# Minibinder design against a DUF2188 domain-containing protein

The target is a bacterial DUF2188 domain-containing protein.

Target sequence: MSELTSQKRDHLKDSDFAYIDKRGERHLPIHDAQHVRGAAARFNQTQFGSQQEKLDAARRIKSAALKQGVALDKDDEVMKLTEEG

Starting binder sequence: MKKERVQALLDYLDSKTLEELAAIGASEKEMKKFFEFLGKIVMDPDDPPQSNRAYDELAETLLLMANPEEGGKTRAEYLDEFKSYLRKVMNQ

The predicted pose of the binder on its target:
Amino acid sequence: MSELTSQKRDHLKDSDFAYIDKRGERHLPIHDAQHVRGAAARFNQTQFGSQQEKLDAARRIKSAALKQGVALDKDDEVMKLTEEG
Amino acid sequence: MKKERVQALLDYLDSKTLEELAAIGASEKEMKKFFEFLGKIVMDPDDPPQSNRAYDELAETLLLMANPEEGGKTRAEYLDEFKSYLRKVMNQ
Repeated sequence: MSELTSQKRDHLKDSDFAYIDKRGERHLPIHDAQHVRGAAARFNQTQFGSQQEKLDAARRIKSAALKQGVALDKDDEVMKLTEEG
Repeated sequence: MKKERVQALLDYLDSKTLEELAAIGASEKEMKKFFEFLGKIVMDPDDPPQSNRAYDELAETLLLMANPEEGGKTRAEYLDEFKSYLRKVMNQ
């Protein structure tokens, strides 16, 4: 684990990440607007262990975007996956 | 991550200026383009989710390089720290 992000990640809660894998590693930090945009930007290149994990991560990113006033592109995969009937 | 993919990423980072990398971190559109590019050249769909960690660290590095006052280091220092991380991963 790099020194670069180790200290910041230790102060973050699990809810500050969109995806926690089966080994307990936390991925896609979403604790502020800049990170929400980054998570949305690279969502399609993130490896998920299942389709359900992918859907859960998309919902967390969308929820964080709404809470923080971040406008996501309507064509982002996060927006497509979280669209409800 | 396989060693050849780590080396490919290191080579890519060496081919760019600090300013070019910082510009990627400053823009959602550029970040999206960059990670699409990585998906074609570096990423392996067979990698386990644990490989996401290196890409989390890269994204954080680019964000810090875009706004280096936040962390109190220079762009070069942030990049060098990420490269050091990658070399450690390669030797695992």

Every structure and every verdict on binding here comes from a computed prediction, not a measurement.

Round 1. After Arg53Lys, the binder is predicted to bind much more tightly. In binder helix 4, Arg53 forms a salt bridge with target Glu25 and lies against Met1 and the like-charged Arg9; lysine only grazes target Met1 and His27. Binder Pro48, Tyr55 and Glu57 gain contacts with target Gln47, Gln45 and Met1, respectively. Reduced repulsion or this wider packing may help in this sequence context. The mutation is carried forward.

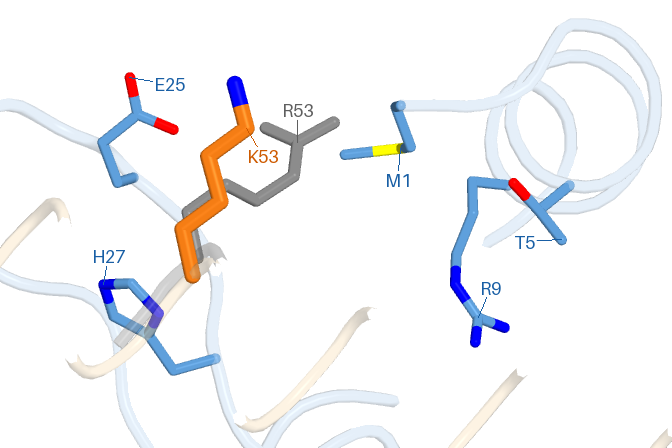
Arg53Lys, with the old side chain in gray, the new one in orange, and target Met1, Arg9, Glu25 and His27 in blue. Throughout, dashed lines are the polar contacts of just the one model drawn; the text follows the consensus of the predictions, so the two can differ.

Round 2. The Pro48Glu/Glu57Arg variant, modelled with the target, appears to be a much weaker binder than the best design so far. Both positions lie in helix 4. Glu48 keeps the proline's contact with target Gln47, while Arg57 loses the glutamate's contact with target Met1. The two effects cannot be separated, and neither mutation is kept.

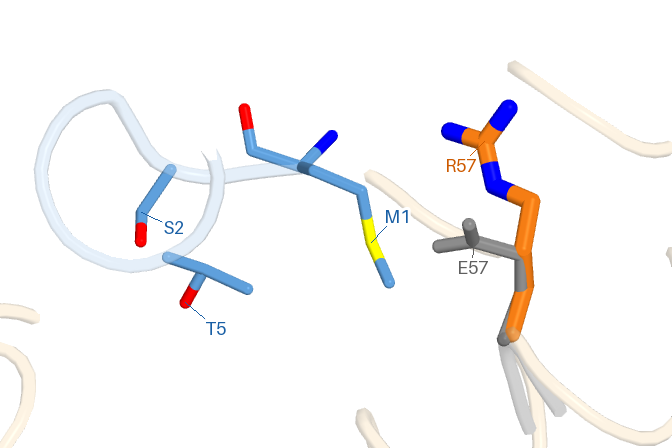
Glu57Arg, shown with target Met1, Ser2 and Thr5.

Round 3. For Asn52Leu, predicted affinity falls sharply. Asn52, in helix 4, rests against target His27 and Gln47 and hydrogen-bonds to the Gln47 backbone. Leucine touches target Tyr19, His27 and Thr46, but its side chain cannot form hydrogen bonds. Nonpolar packing seems a poor substitute here, and Asn52 stays.

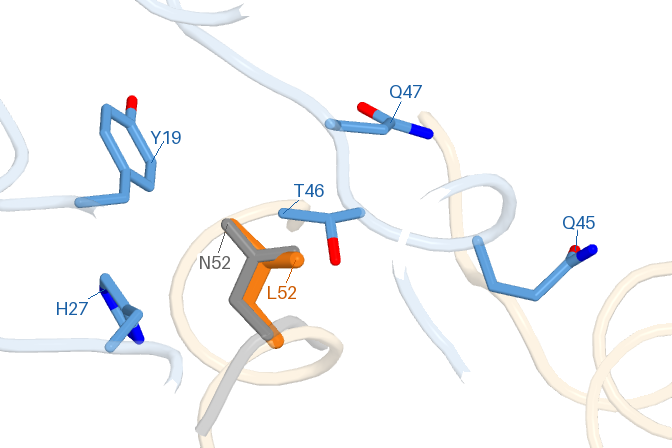
Asn52Leu, shown with target Tyr19, His27, Thr46 and Gln47.

Round 4. The Glu36Gln mutation leaves computed affinity about the same. Both side chains only brush target Gln45 from binder helix 3, which suggests that the charge at this peripheral position matters little. The mutation is not adopted.

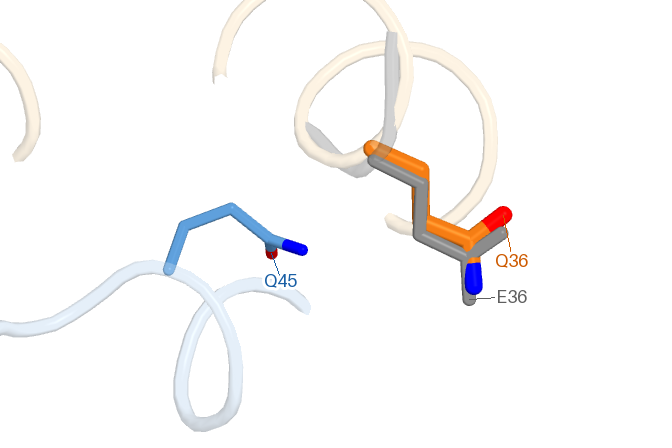
Glu36Gln beside target Gln45.

Round 5. The model says Asn52Glu weakens the interface. Glutamate remains against target His27 but loses both the packing and the backbone hydrogen bond with Gln47. Helix 3 contacts also shift: binder Glu28 moves from target Arg37 to Asp73, and binder Lys32 loses its salt bridge to target Asp76. Like leucine, glutamate lacks asparagine's amide donor, a plausible common cause. Asn52 is retained.

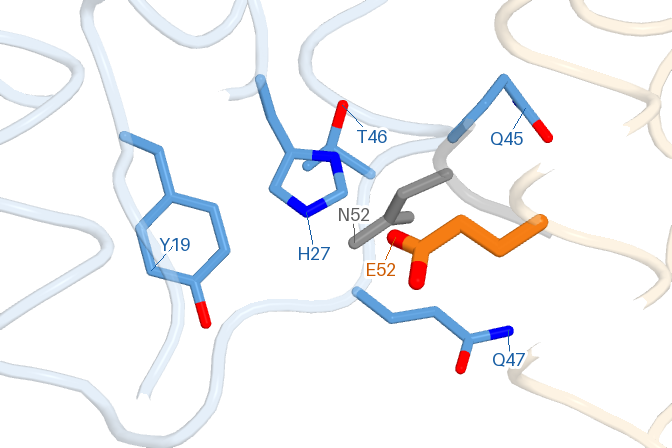
Asn52Glu, shown with target Tyr19, His27, Thr46 and Gln47.

Round 6. Against the best design so far, Leu63Glu is predicted to leave binding essentially unchanged. Leucine, in helix 4, lies against target Gln34 and His35; glutamate keeps the Gln34 contact and adds a backbone hydrogen bond to it. Binder Asp44 gains a backbone hydrogen bond to target Gln47, while binder Asp56 loses its bond to target His27. Gains and losses may cancel, and Leu63 stays.

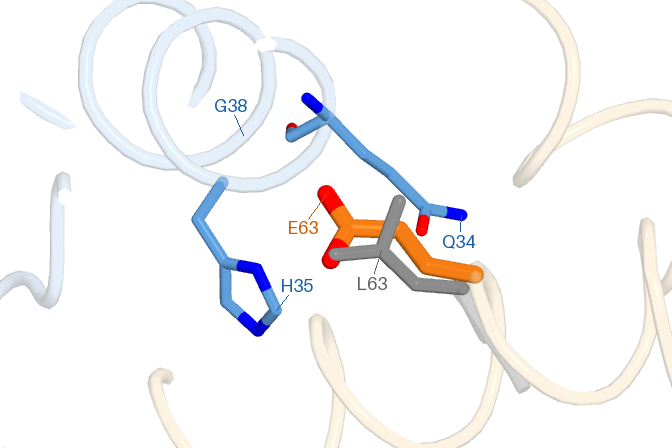
Leu63Glu, shown with target Gln34, His35 and Gly38.

Round 7. After Gly39Leu, the binder is expected to bind far more loosely. Glycine in helix 3 hardly reaches target Gln45, whereas leucine sits against it. That added contact does not explain the loss, though a bulky side chain may be hard to accommodate here. Gly39 is kept.

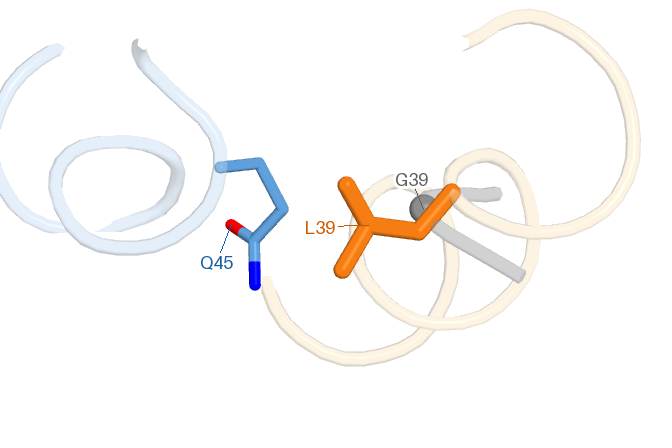
Gly39Leu beside target Gln45.

Round 8. Modelled in the complex, the Glu28Met variant seems a weaker binder. Glu28, in helix 3, touches target Arg37 and lies near the like-charged Asp76. Methionine keeps the Arg37 contact and reaches target Leu72, but binder Pro48 loses target Gln47. Having an acid beside Arg37 may be worth the nearby repulsion. The mutation is dropped.

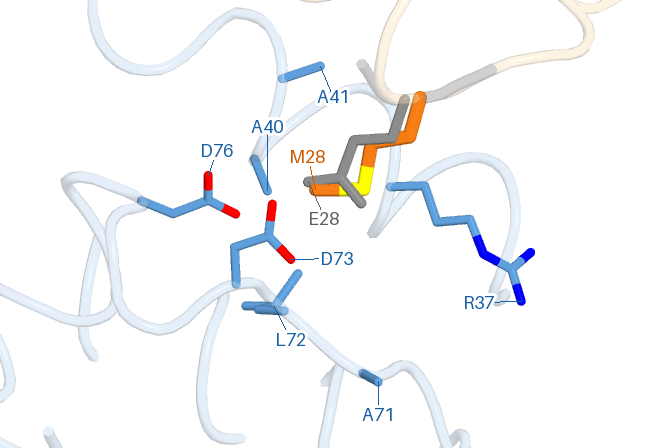
Glu28Met, shown with target Arg37, Leu72, Asp73 and Asp76.

Round 9. For Glu57Ala, predicted affinity falls relative to the best design so far. Glutamate reaches from helix 4 to target Met1, while alanine makes no lasting contact. A methyl group is probably too short to engage the start of the target chain, and Glu57 remains.

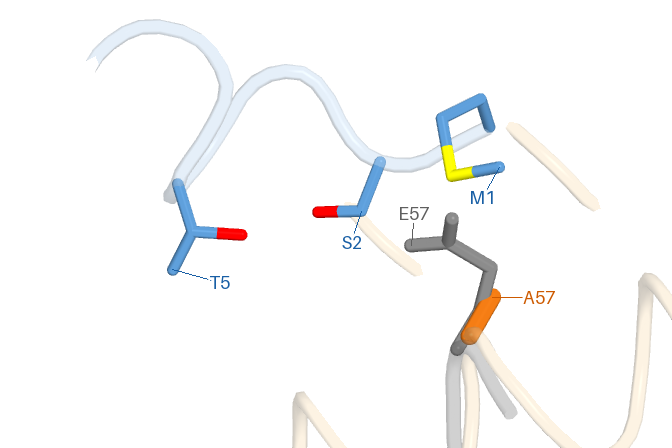
Glu57Ala, shown with target Met1, Ser2 and Thr5.

Round 10. The Glu57Lys/Ala59Met mutations severely compromise predicted affinity. In helix 4, Lys57 loses the contact with target Met1. Ala59 touches only target Arg42, whereas methionine also reaches Pro29 and Gly38. Charge reversal at 57, crowding at 59 or both could be responsible. Neither is carried forward.

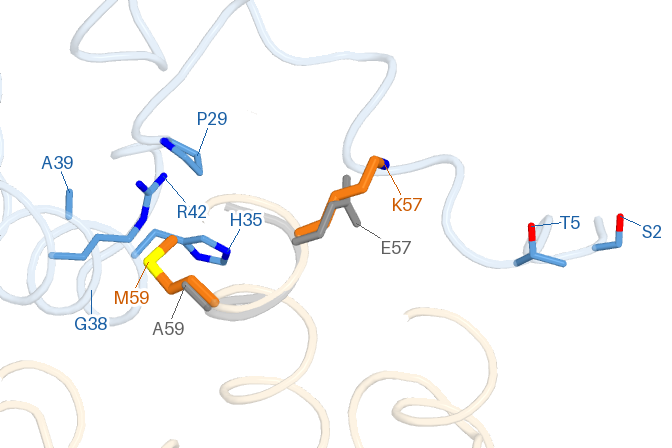
Glu57Lys/Ala59Met, shown with target Ser2, Thr5, Pro29, Gly38 and Arg42.

Round 11. The model says Tyr55Phe strengthens the interface. Either ring, projecting from helix 4, lies against target Gln45, so that contact does not need the hydroxyl. Binder Asp44, in a loop, gains a backbone hydrogen bond to target Gln47. Removing the hydroxyl may lower the cost of shedding water or let the loop settle. The mutation joins Lys53 in the best design so far.

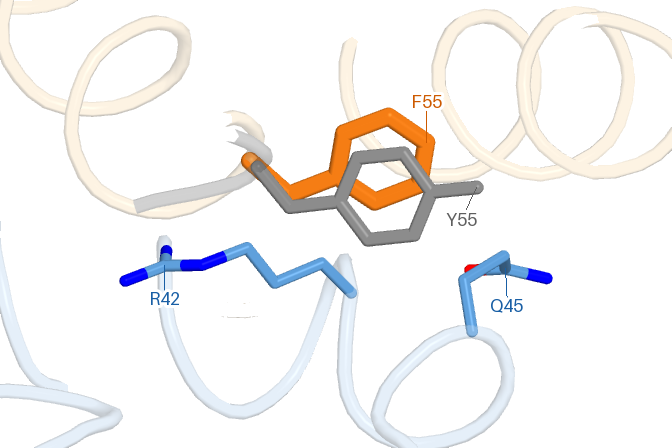
Tyr55Phe, shown with target Arg42 and Gln45.

Round 12. Against the best design so far, Lys53Arg/Ala54Val is predicted to give a better binder. In the current model, Lys53 touches target Met1 and sits near the positive Arg9; arginine restores the salt bridge to target Glu25. Next along helix 4, neither alanine nor valine at 54 holds a target contact. Since this reverses round 1, the preference at 53 may depend on its neighbors, or valine may help indirectly. Both mutations are kept, with neither credited alone.

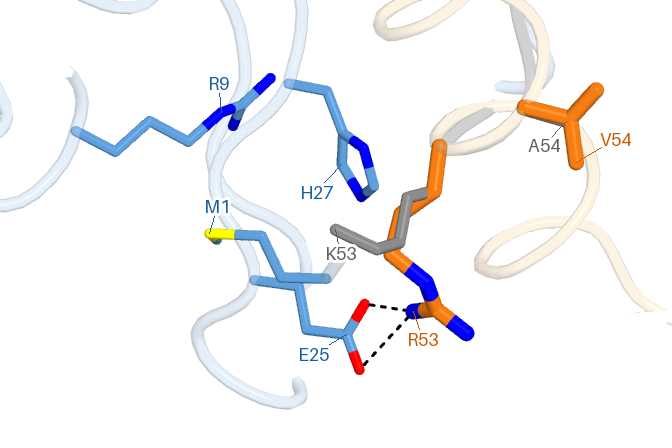
Lys53Arg/Ala54Val, shown with target Met1, Arg9, Glu25 and His27.

Round 13. After Glu36His, the binder is predicted to bind much as before. Histidine, like glutamate and glutamine, only skims target Gln45, again suggesting a tolerant position at the edge of the interface. Glu36 stays.

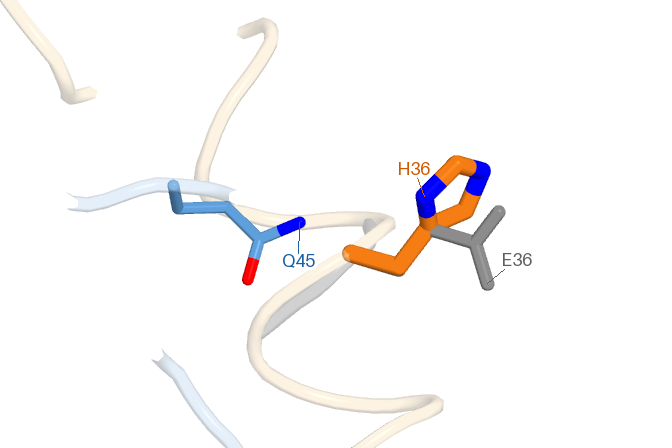
Glu36His beside target Gln45.

Round 14. The modelled Phe35Tyr/Tyr85Leu variant appears to bind more weakly. In helix 3, Tyr35 keeps phenylalanine's contact with target Arg42 and adds Ala41; in helix 5, Leu85 loses tyrosine's contact with target Ser2. Among other shifts, binder Asp44 loses its bond to target Gln47, and binder Asn52 leaves target His27. Either mutation could be responsible, and both are dropped.

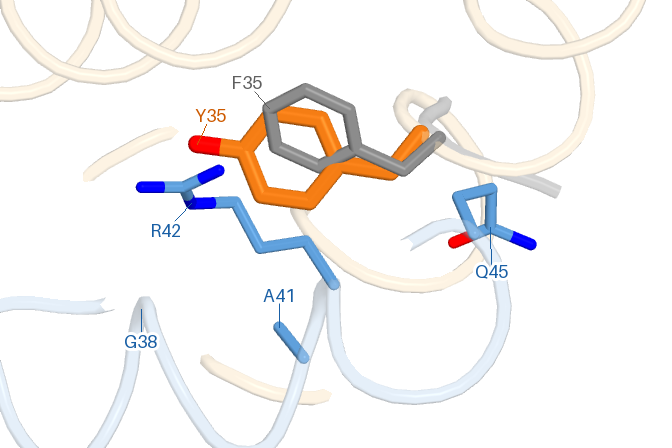
Phe35Tyr, shown with target Gly38, Ala41, Arg42 and Gln45.

Round 15. For Asp44Asn/Glu57Ala, computed affinity falls. Loop residue 44 keeps its backbone hydrogen bond to target Gln47. Glu57 now packs against and hydrogen-bonds to target Ser2 and Thr5, and alanine loses these contacts. Round 9 points to Glu57Ala as the likelier cause, although Asp44Asn is not tested alone. Neither is kept.

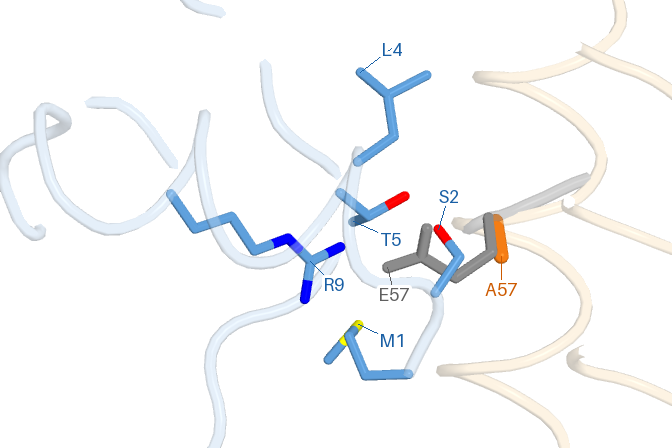
Glu57Ala, shown with target Met1, Ser2, Thr5 and Arg9.

Round 16. The Glu57Arg mutation compromises predicted affinity. Arginine gives up the hydrogen bonds to target Ser2 and Thr5, and binder Tyr85 also loses Ser2, although binder Asp56 gains a bond to target His27. With alanine and arginine both unfavorable, this site seems to need a hydrogen-bond acceptor or negative charge as well as reach. Glu57 stays.

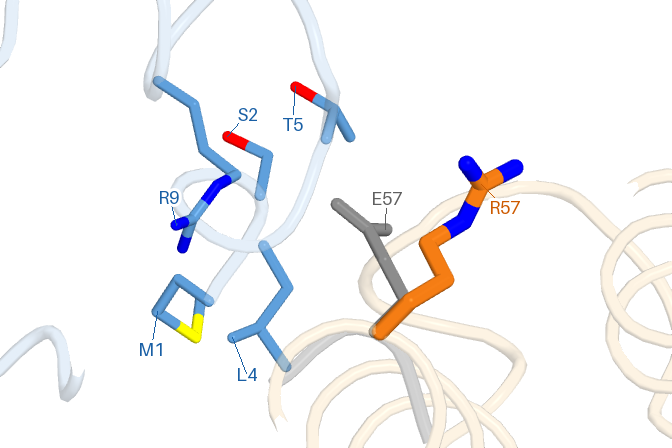
Glu57Arg, shown with target Met1, Ser2, Thr5 and Arg9.

Round 17. The model says Glu81Asp leaves the interface about as strong as before. Glutamate in helix 5 makes only glancing contact with target Leu4, and the shorter aspartate has no stable partner. That contact apparently contributes little. The mutation is not adopted.

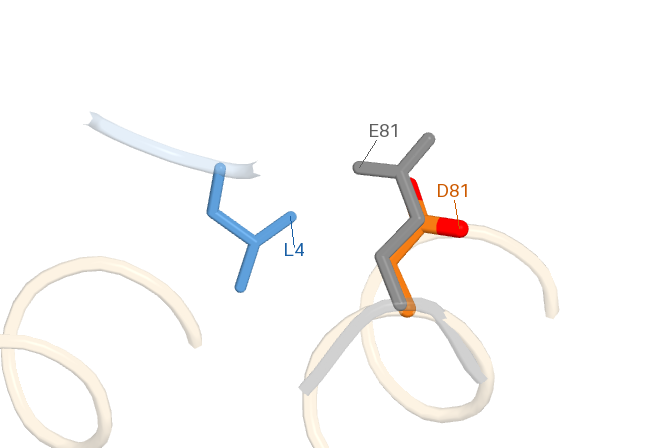
Glu81Asp, shown with target Leu4.

Round 18. Against the best design so far, Asp56Glu is predicted to give a far poorer binder. From helix 4, both acids form salt bridges with target Arg9 and Arg42 and hydrogen-bond to the Leu28 backbone. However, binder positions 56 and 52 both lose target His27, and binder Met43 and Asp44 lose contacts with target Gln45 and Gln47, respectively. The extra methylene may displace the binder, a cost that new contacts at binder Glu28, Leu63 and Leu64 do not repay. Asp56 stays.

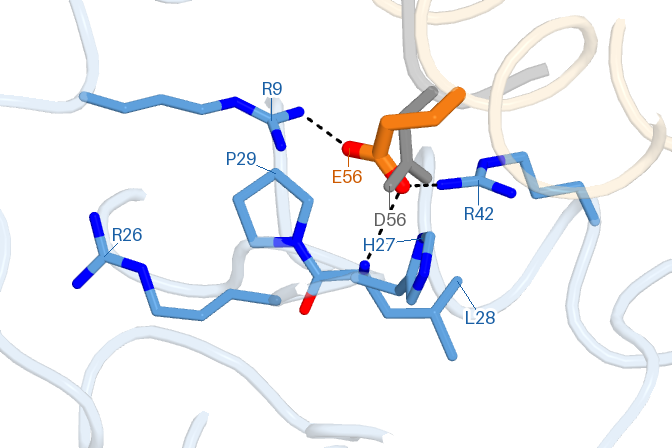
Asp56Glu, shown with target Arg9, His27, Leu28 and Arg42.

The best design overall comes from round 12 and is predicted to bind far better than the start, with a confidently modelled interface. Because position 53 returns to arginine, its net mutations are just Ala54Val/Tyr55Phe.

Final binder sequence: MKKERVQALLDYLDSKTLEELAAIGASEKEMKKFFEFLGKIVMDPDDPPQSNRVFDELAETLLLMANPEEGGKTRAEYLDEFKSYLRKVMNQ

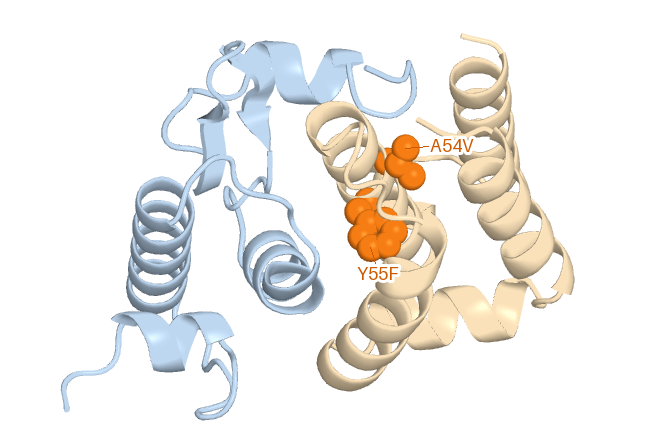
The final complex, with the target in pale blue, the binder in pale orange and the Ala54Val/Tyr55Phe side chains as orange spheres.

The predictions favor a binder whose helix 4 presents closely fitted polar side chains: a short acid at 56 for target Arg9 and Arg42, asparagine at 52 for the target Gln47 backbone, and glutamate at 57 for target Ser2 and Thr5. At 55, phenylalanine is preferred to tyrosine against target Gln45. Position 53 is less settled: lysine is favored in the starting sequence, while arginine, paired with target Glu25, does well alongside binder Val54 and Phe55.

In helix 3, the predictions favor glutamate over methionine at 28, beside target Arg37, and glycine over leucine at 39. Binder Lys32 and Glu60 supply further salt bridges and Phe35 lies against target Arg42, but their individual contributions are untested. Binder positions 36, 63 and 81 tolerate the mutations tried, without predicted gain.

The models argue against lengthening Asp56, removing the amide of Asn52, shortening Glu57 or reversing its charge, and adding bulk at 39. Extra packing alone is a poor guide on this target, since several variants add contacts and still lose predicted affinity.